The target is tRNA 2-thiouridine synthesizing protein A from Alphaproteobacteria.

Target sequence: MSTQDRLPETNADADAVPHDATAGDVPTELDLRGLNCPMPVLRTAKALRPLIFGARISVLASDPLARIDIPHFCREHGHVLEECDTTGEALRFVIRKGMGPETGS

Starting minibinder sequence: HLSPKERREERAELLREEAKALIRLNNYLIDLSEAAKSRGEEEERKKLMKMAYPNLKEALKSYLKALPEITPEAIEVIKSFKRVEERYKEVISQ

Predicted starting complex, target first:
Amino acid sequence: MSTQDRLPETNADADAVPHDATAGDVPTELDLRGLNCPMPVLRTAKALRPLIFGARISVLASDPLARIDIPHFCREHGHVLEECDTTGEALRFVIRKGMGPETGS
Amino acid sequence: HLSPKERREERAELLREEAKALIRLNNYLIDLSEAAKSRGEEEERKKLMKMAYPNLKEALKSYLKALPEITPEAIEVIKSFKRVEERYKEVISQ
Repeated sequence: MSTQDRLPETNADADAVPHDATAGDVPTELDLRGLNCPMPVLRTAKALRPLIFGARISVLASDPLARIDIPHFCREHGHVLEECDTTGEALRFVIRKGMGPETGS
Repeated sequence: HLSPKERREERAELLREEAKALIRLNNYLIDLSEAAKSRGEEEERKKLMKMAYPNLKEALKSYLKALPEITPEAIEVIKSFKRVEERYKEVISQ
């Protein structure tokens, strides 16, 4: 278990965006309940844009269409939908930023 | 600190993005409906078709009302909307 030593020294001086963005790869649990589609997708896309590849966000939505809209958005942009919980009052998605199938945007 | 003109332009941009996103969603719902039809899943097909189109018309209307004049960008959104409308009508006529 000797894998951790490289993290501490780079984090100390890197108040630069990438390391805070690593802590901020959860910049938002985006609470998008009450918004009608396509607003949850648009807000999710905006939140993903500044993240590094492999970072994750969590999204809450209430519009039933989001169970179709958000997974489709993920596939089109090469993001990974790691969790999709539609059993509760809110729809909950965990999305990992991908590189995209063609463009990586 | 945005001027009234700049606020209207920002709002028009947001409405354009909303309309474009709804066009993408509706095309996908129609694709899913066609797939359900090919599997003989008529109840699923009807459910998907009821989800299609409902917010898109209002979103397009709101976008166009935010513009003082039709722009090239608006023309592209209108074209995409009409294509979705044509697809929708073809699927419901089957």

All structures and binding effects here are computed predictions, not experimental measurements.

## Mutant 1: Tyr28Ala

With Tyr28Ala, binding is expected to fall sharply relative to the starting design. On the binder's first helix, Tyr28 rests against target Ile68 and His72 and hydrogen-bonds to target Arg75. The alanine version has no reliably modelled pose, suggesting that the starting design depends on the ring, its hydroxyl or both.

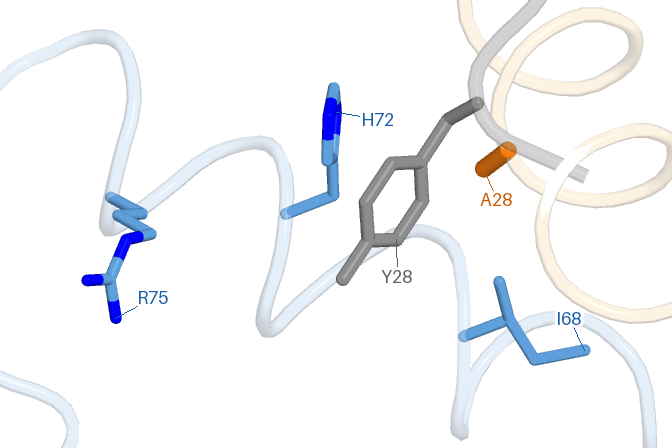
Tyr28Ala, with the old side chain in gray, the new one in orange, and target Ile68, His72 and Arg75 in blue. In every panel, a dashed line is a polar contact in that particular model; a bond that most other predictions lack is treated as absent in the text.

## Mutant 2: Ala21Ser

As a result of Ala21Ser, predicted affinity is essentially neither gained nor lost. Serine at this first-helix position sits against target Pro38 and Leu42 just as alanine does. The small hydroxyl seems to fit without adding anything, and the starting design remains the current lead.

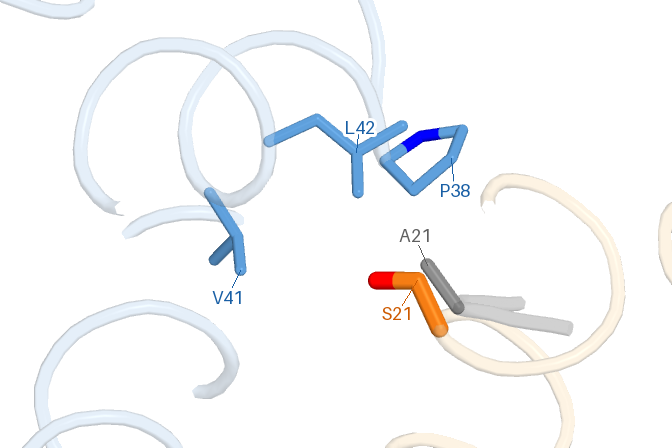
Ala21Ser beside target Pro38, Val41 and Leu42.

## Mutant 3: Leu29Tyr

After Leu29Tyr, the binder is predicted to hold the target far more loosely than the current lead does. Leu29, on the first helix, meets the hydrophobic target pair Leu65 and Ile68. No convincing complex emerges with tyrosine, which may be too bulky or polar for that patch.

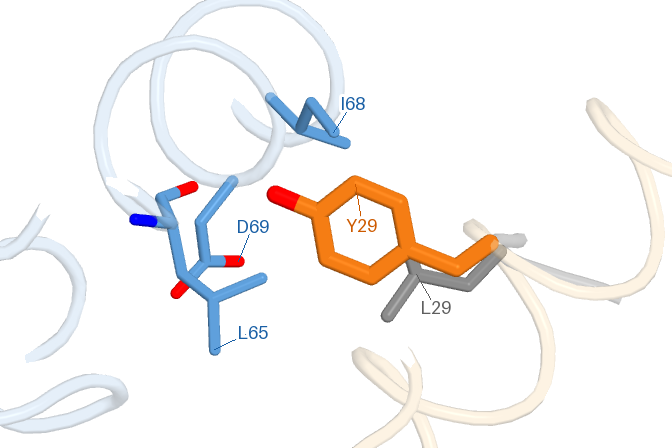
Leu29Tyr laid onto the earlier design's pose, near target Leu65, Ile68 and Asp69.

## Mutant 4: Arg24Ser

Arg24Ser is computed to be highly favorable for binding. The first-helix arginine only grazes target His72 and Glu76, whereas serine hydrogen-bonds to both and adds a backbone hydrogen bond with the histidine. A short polar group probably lets the helix settle closer than a long, flexible one does. This mutant becomes the current lead.

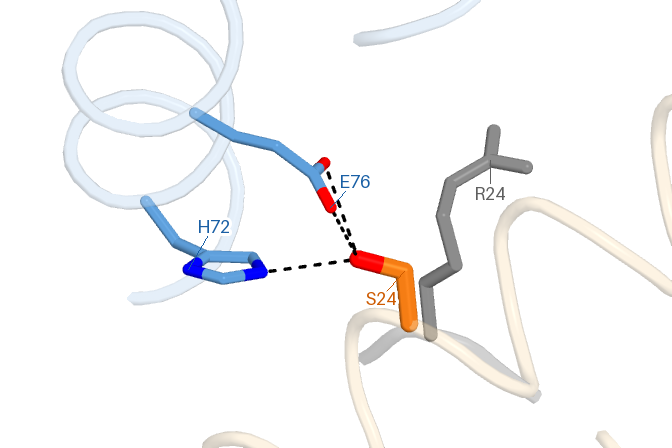
Arg24Ser with target His72 and Glu76.

## Mutant 5: Leu32Gln

Once Leu32Gln is introduced, binding is expected to drop far below that of the current lead. Leu32, further along the first helix, lightly contacts target Ile68, and glutamine leaves the binder without a dependable pose. Even this modest contact may need a nonpolar side chain.

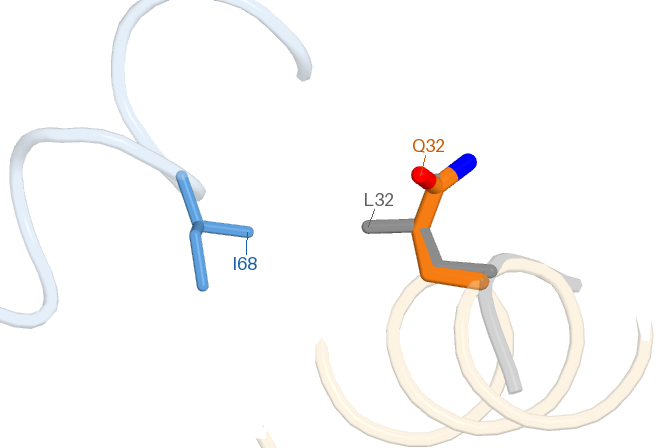
Leu32Gln next to target Ile68.

## Mutant 6: Ala21Glu

Ala21Glu costs predicted affinity. Glutamate keeps the contact with target Pro38 and trades target Leu42 for Val41, but brings its negative charge near target Asp69. Repulsion plausibly outweighs the packing that binder Leu29 gains against target Leu65, a problem the small, uncharged serine does not pose.

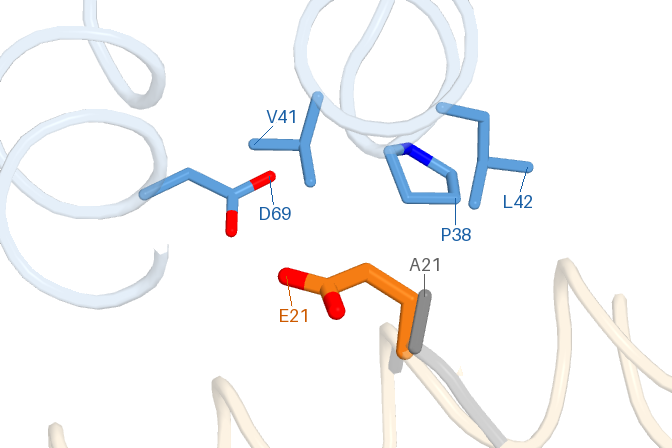
Ala21Glu among target Pro38, Val41, Leu42 and Asp69.

## Mutant 7: Tyr28Ala alongside Ser24

After Tyr28Ala, now made with Ser24 present, the modelled binder grips more tightly than the current lead. In that lead, Tyr28 touches target Ile68 and His72 but no longer bonds to target Arg75. Alanine keeps only the histidine contact, while Asn55 and Leu56 on the binder's second helix gain packing against target Leu65.

Removing the ring may let the binder reseat itself once Ser24 anchors it, so a swap rejected in one background can help in another. The current lead now carries Arg24Ser/Tyr28Ala.

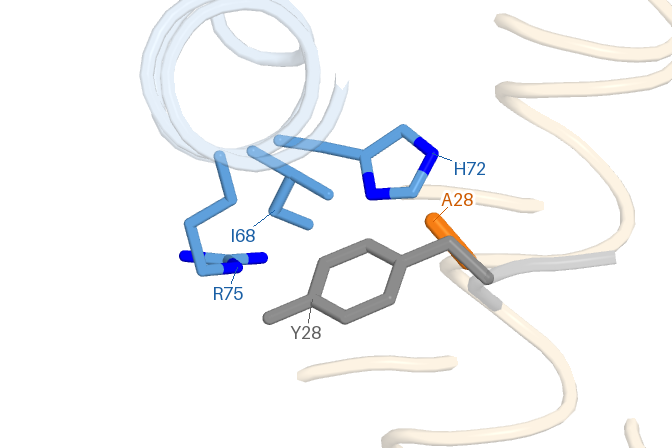
Tyr28Ala near target Ile68, His72 and Arg75.

## Mutant 8: Leu25Ser

Leu25Ser is predicted to be strongly unfavorable for binding. Leu25 lies mid-interface on the first helix, against target Ile68 and Asp69. Serine yields no trustworthy pose, probably because it removes most of the nonpolar surface that fills this space.

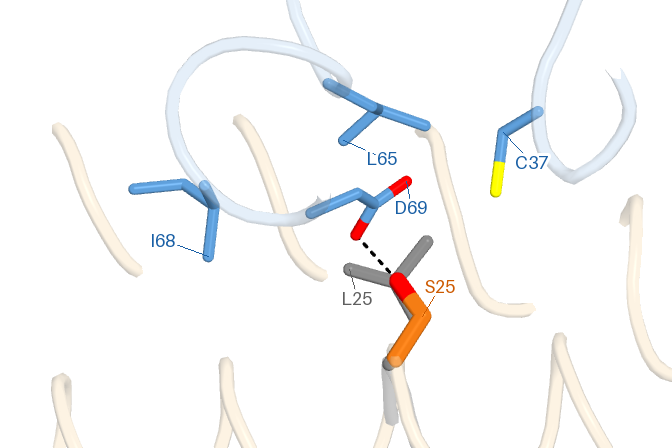
Leu25Ser with target Cys37, Leu65, Ile68 and Asp69.

## Mutant 9: Leu25Tyr

With Leu25Tyr in place, binding is expected to decrease steeply from the current lead. Leucine's fit against target Ile68 and Asp69 gives way to an uncertain placement of the whole binder. More bulk is apparently no better than less, perhaps because the rigid ring cannot be accommodated.

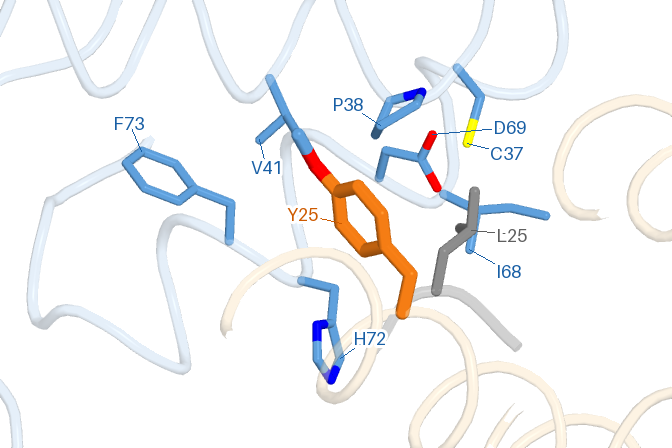
Leu25Tyr amid target residues including Pro38, Ile68, Asp69 and His72.

## Mutant 10: Glu17Tyr

As a result of Glu17Tyr, computed affinity is lower. At this first-helix position, glutamate and tyrosine alike only brush target Leu42, so the contacts do not explain the loss.

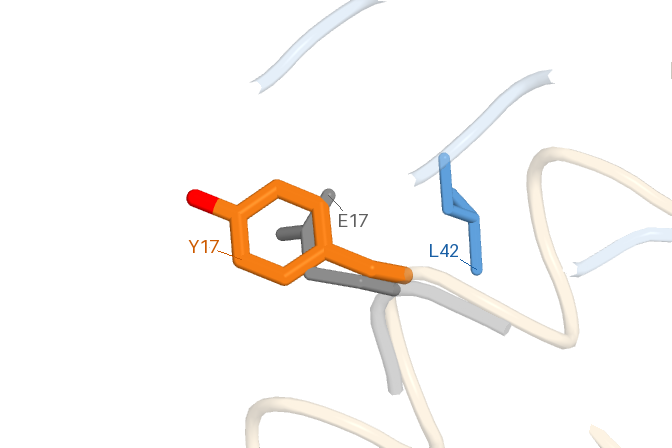
Glu17Tyr beside target Leu42.

## Mutant 11: Asn55Phe

After Asn55Phe, the predicted hold on the target is much looser than the current lead's. Asn55 leans on target Leu65 from the second helix, but the phenylalanine mutant cannot be placed with confidence. Although a hydrophobic ring might seem a natural partner for leucine, there may be no room for it.

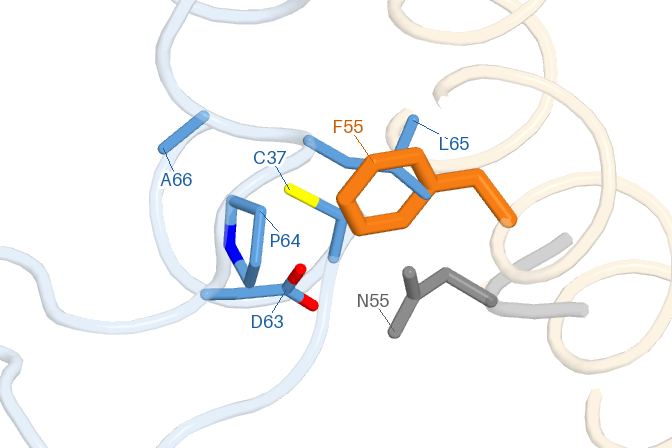
Asn55Phe laid onto the earlier design's pose, near target Asp63, Pro64 and Leu65.

## Mutant 12: Leu22Tyr

Leu22Tyr is modelled as very unfavorable for binding. Both side chains reach from the first helix to Pro38 in a target loop. Aromatic rings often stack well on proline, and the retained contact offers no clear reason for so large a drop.

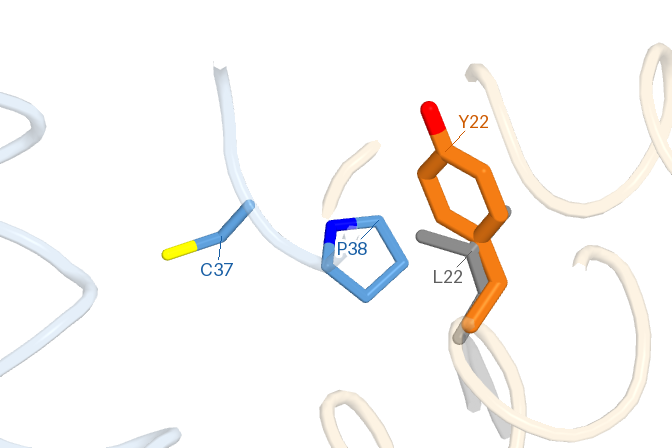
Leu22Tyr with target Cys37 and Pro38.

## Mutant 13: Leu29Glu

Once Leu29Glu is made, binding is expected to be far weaker than in the current lead. Binder Leu29 now only skims target Ile68, yet glutamate produces no credible pose. As with tyrosine, a polar group may be costly beside this hydrophobic part of the target.

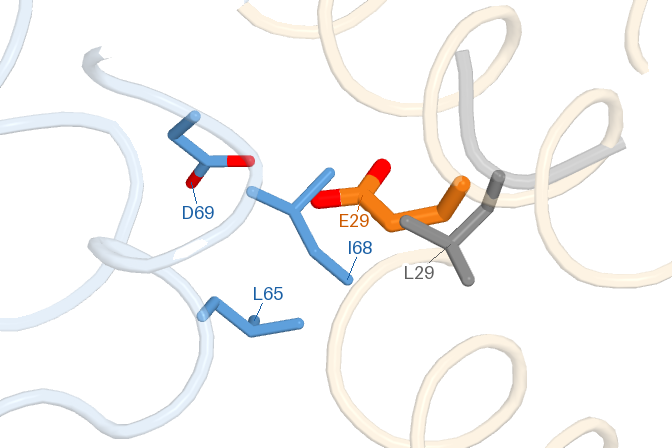
Leu29Glu near target Leu65, Ile68 and Asp69.

## Mutant 14: Leu22Val

Leu22Val brings a large loss of predicted affinity. Valine still meets target Pro38, but binder Asn55 and Leu56 both lose target Leu65. Since larger and smaller replacements both fare badly, leucine's particular shape may help set how the whole binder sits.

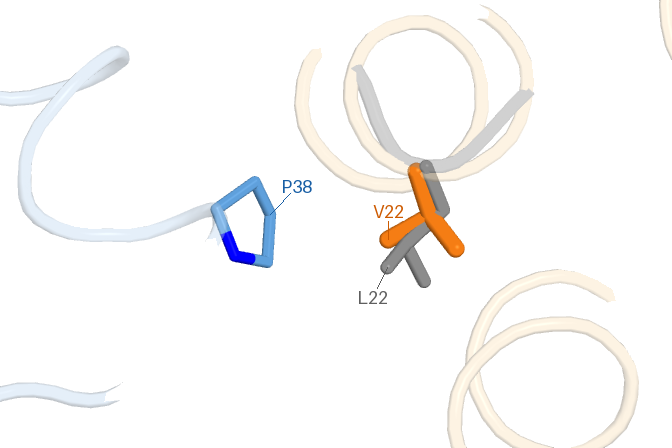
Leu22Val beside target Pro38.

## Mutant 15: Ser24His

After Ser24His, the binder is predicted to cling far less tightly than the current lead. Serine's hydrogen bonds to target His72 and Glu76 give way to glancing contacts, as seen with arginine, suggesting that only a small side chain bonds well here.

On the binder's second helix, Leu48 and Ala52 replace Asn55 and Leu56 against target Leu65, and Glu44 forms a salt bridge with target Arg67. These new contacts evidently do not compensate.

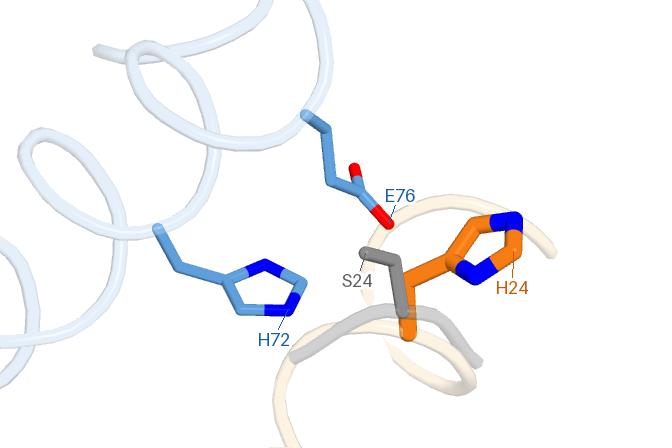
Ser24His with target His72 and Glu76.

## Mutant 16: Ala28Val

Ala28Val is computed to be markedly unfavorable for binding. Valine preserves the contact with target His72, but binder Met51 loses target Pro64, and binder Asn55 and Leu56 lose target Leu65. Extra bulk here may hold the second helix off the target, much as tyrosine seems to alongside Ser24.

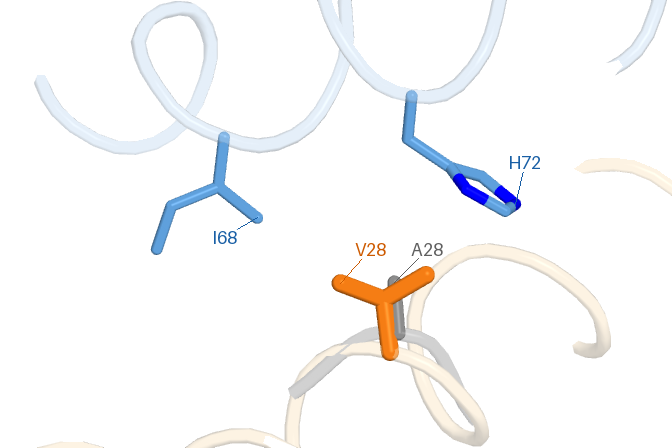
Ala28Val next to target Ile68 and His72.

## Mutant 17: Leu25Phe

With Leu25Phe, expected binding falls far short of the current lead's. Phenylalanine keeps target Ile68 and Asp69 and also reaches target Cys37 and Leu65. Binder Leu22 and Leu48 gain target Cys37 and Ile68, respectively.

However, binder Ala21 loses target Pro38, and binder Asn55 and Leu56 lose target Leu65. The ring appears to win local contacts at the expense of the overall fit.

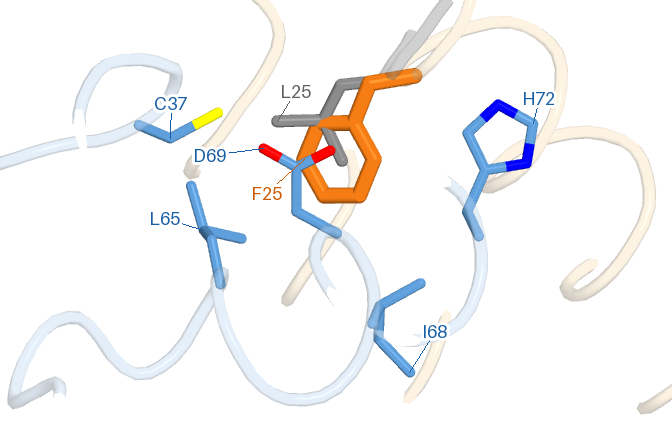
Leu25Phe among target Cys37, Leu65, Ile68, Asp69 and His72.

## Mutant 18: Leu32Ile

Leu32Ile leaves predicted affinity about where it is. Isoleucine lies against target Ile68 as leucine does. Set beside the glutamine result, this suggests that hydrophobicity matters more here than exact branching. The current lead keeps leucine.

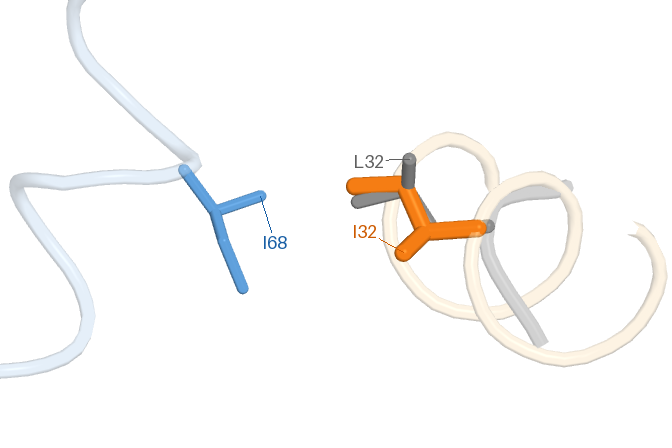
Leu32Ile beside target Ile68.

## Mutant 19: Leu25Lys

After Leu25Lys, the modelled grip is far looser than the current lead's. Lysine could in principle pair with target Asp69, but no reliable pose results. Burying a charge where leucine fits against target Ile68 and Asp69 probably costs more than such a pairing could return.

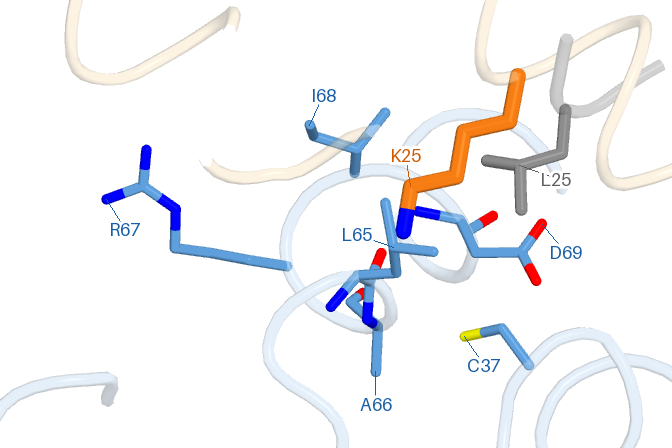
Leu25Lys laid onto the earlier design's pose, near target Leu65, Ile68 and Asp69.

## The best design and what the target favors

The best design overall is mutant 7, carrying Arg24Ser/Tyr28Ala, and it is predicted to bind far better than the start, with a confidently modelled interface.

Final sequence: HLSPKERREERAELLREEAKALISLNNALIDLSEAAKSRGEEEERKKLMKMAYPNLKEALKSYLKALPEITPEAIEVIKSFKRVEERYKEVISQ

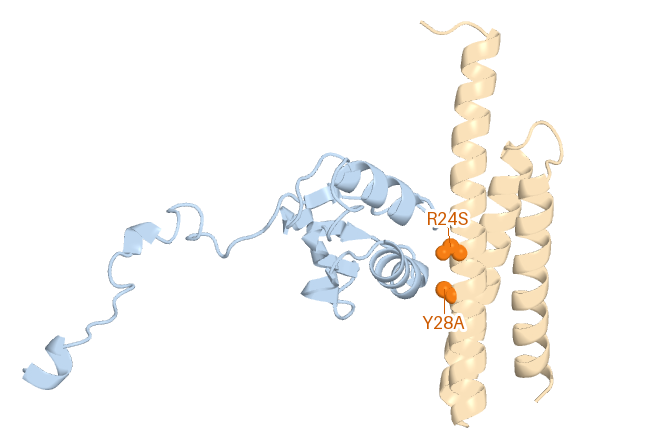
The whole final complex, with the target in pale blue, the binder in pale orange and the side chains changed by Arg24Ser/Tyr28Ala as orange spheres.

The predictions favor a closely fitting, mostly nonpolar face with a compact polar anchor: binder Ser24, hydrogen-bonded to target His72 and Glu76. With that anchor present, and only then, alanine is preferred at binder position 28. Leucine is the best of the residues tried at position 25, against target Ile68 and Asp69, and at position 22, against target Pro38.

Around this core, the models favor a small, uncharged residue at binder position 21, leucine at 29, and leucine or isoleucine at 32. Binder Met51, Asn55 and Leu56 cover target Leu65, while binder Glu18 meets target Pro38 and Met39, though of these binder positions only 55 is tested.

The predictions argue against added bulk at binder positions 24, 25, 28 and 55, against negative charge near target Asp69, and against polar replacements for the leucines facing target Ile68. They also disfavor swaps that pull binder Asn55 and Leu56 off target Leu65, even when new contacts form elsewhere.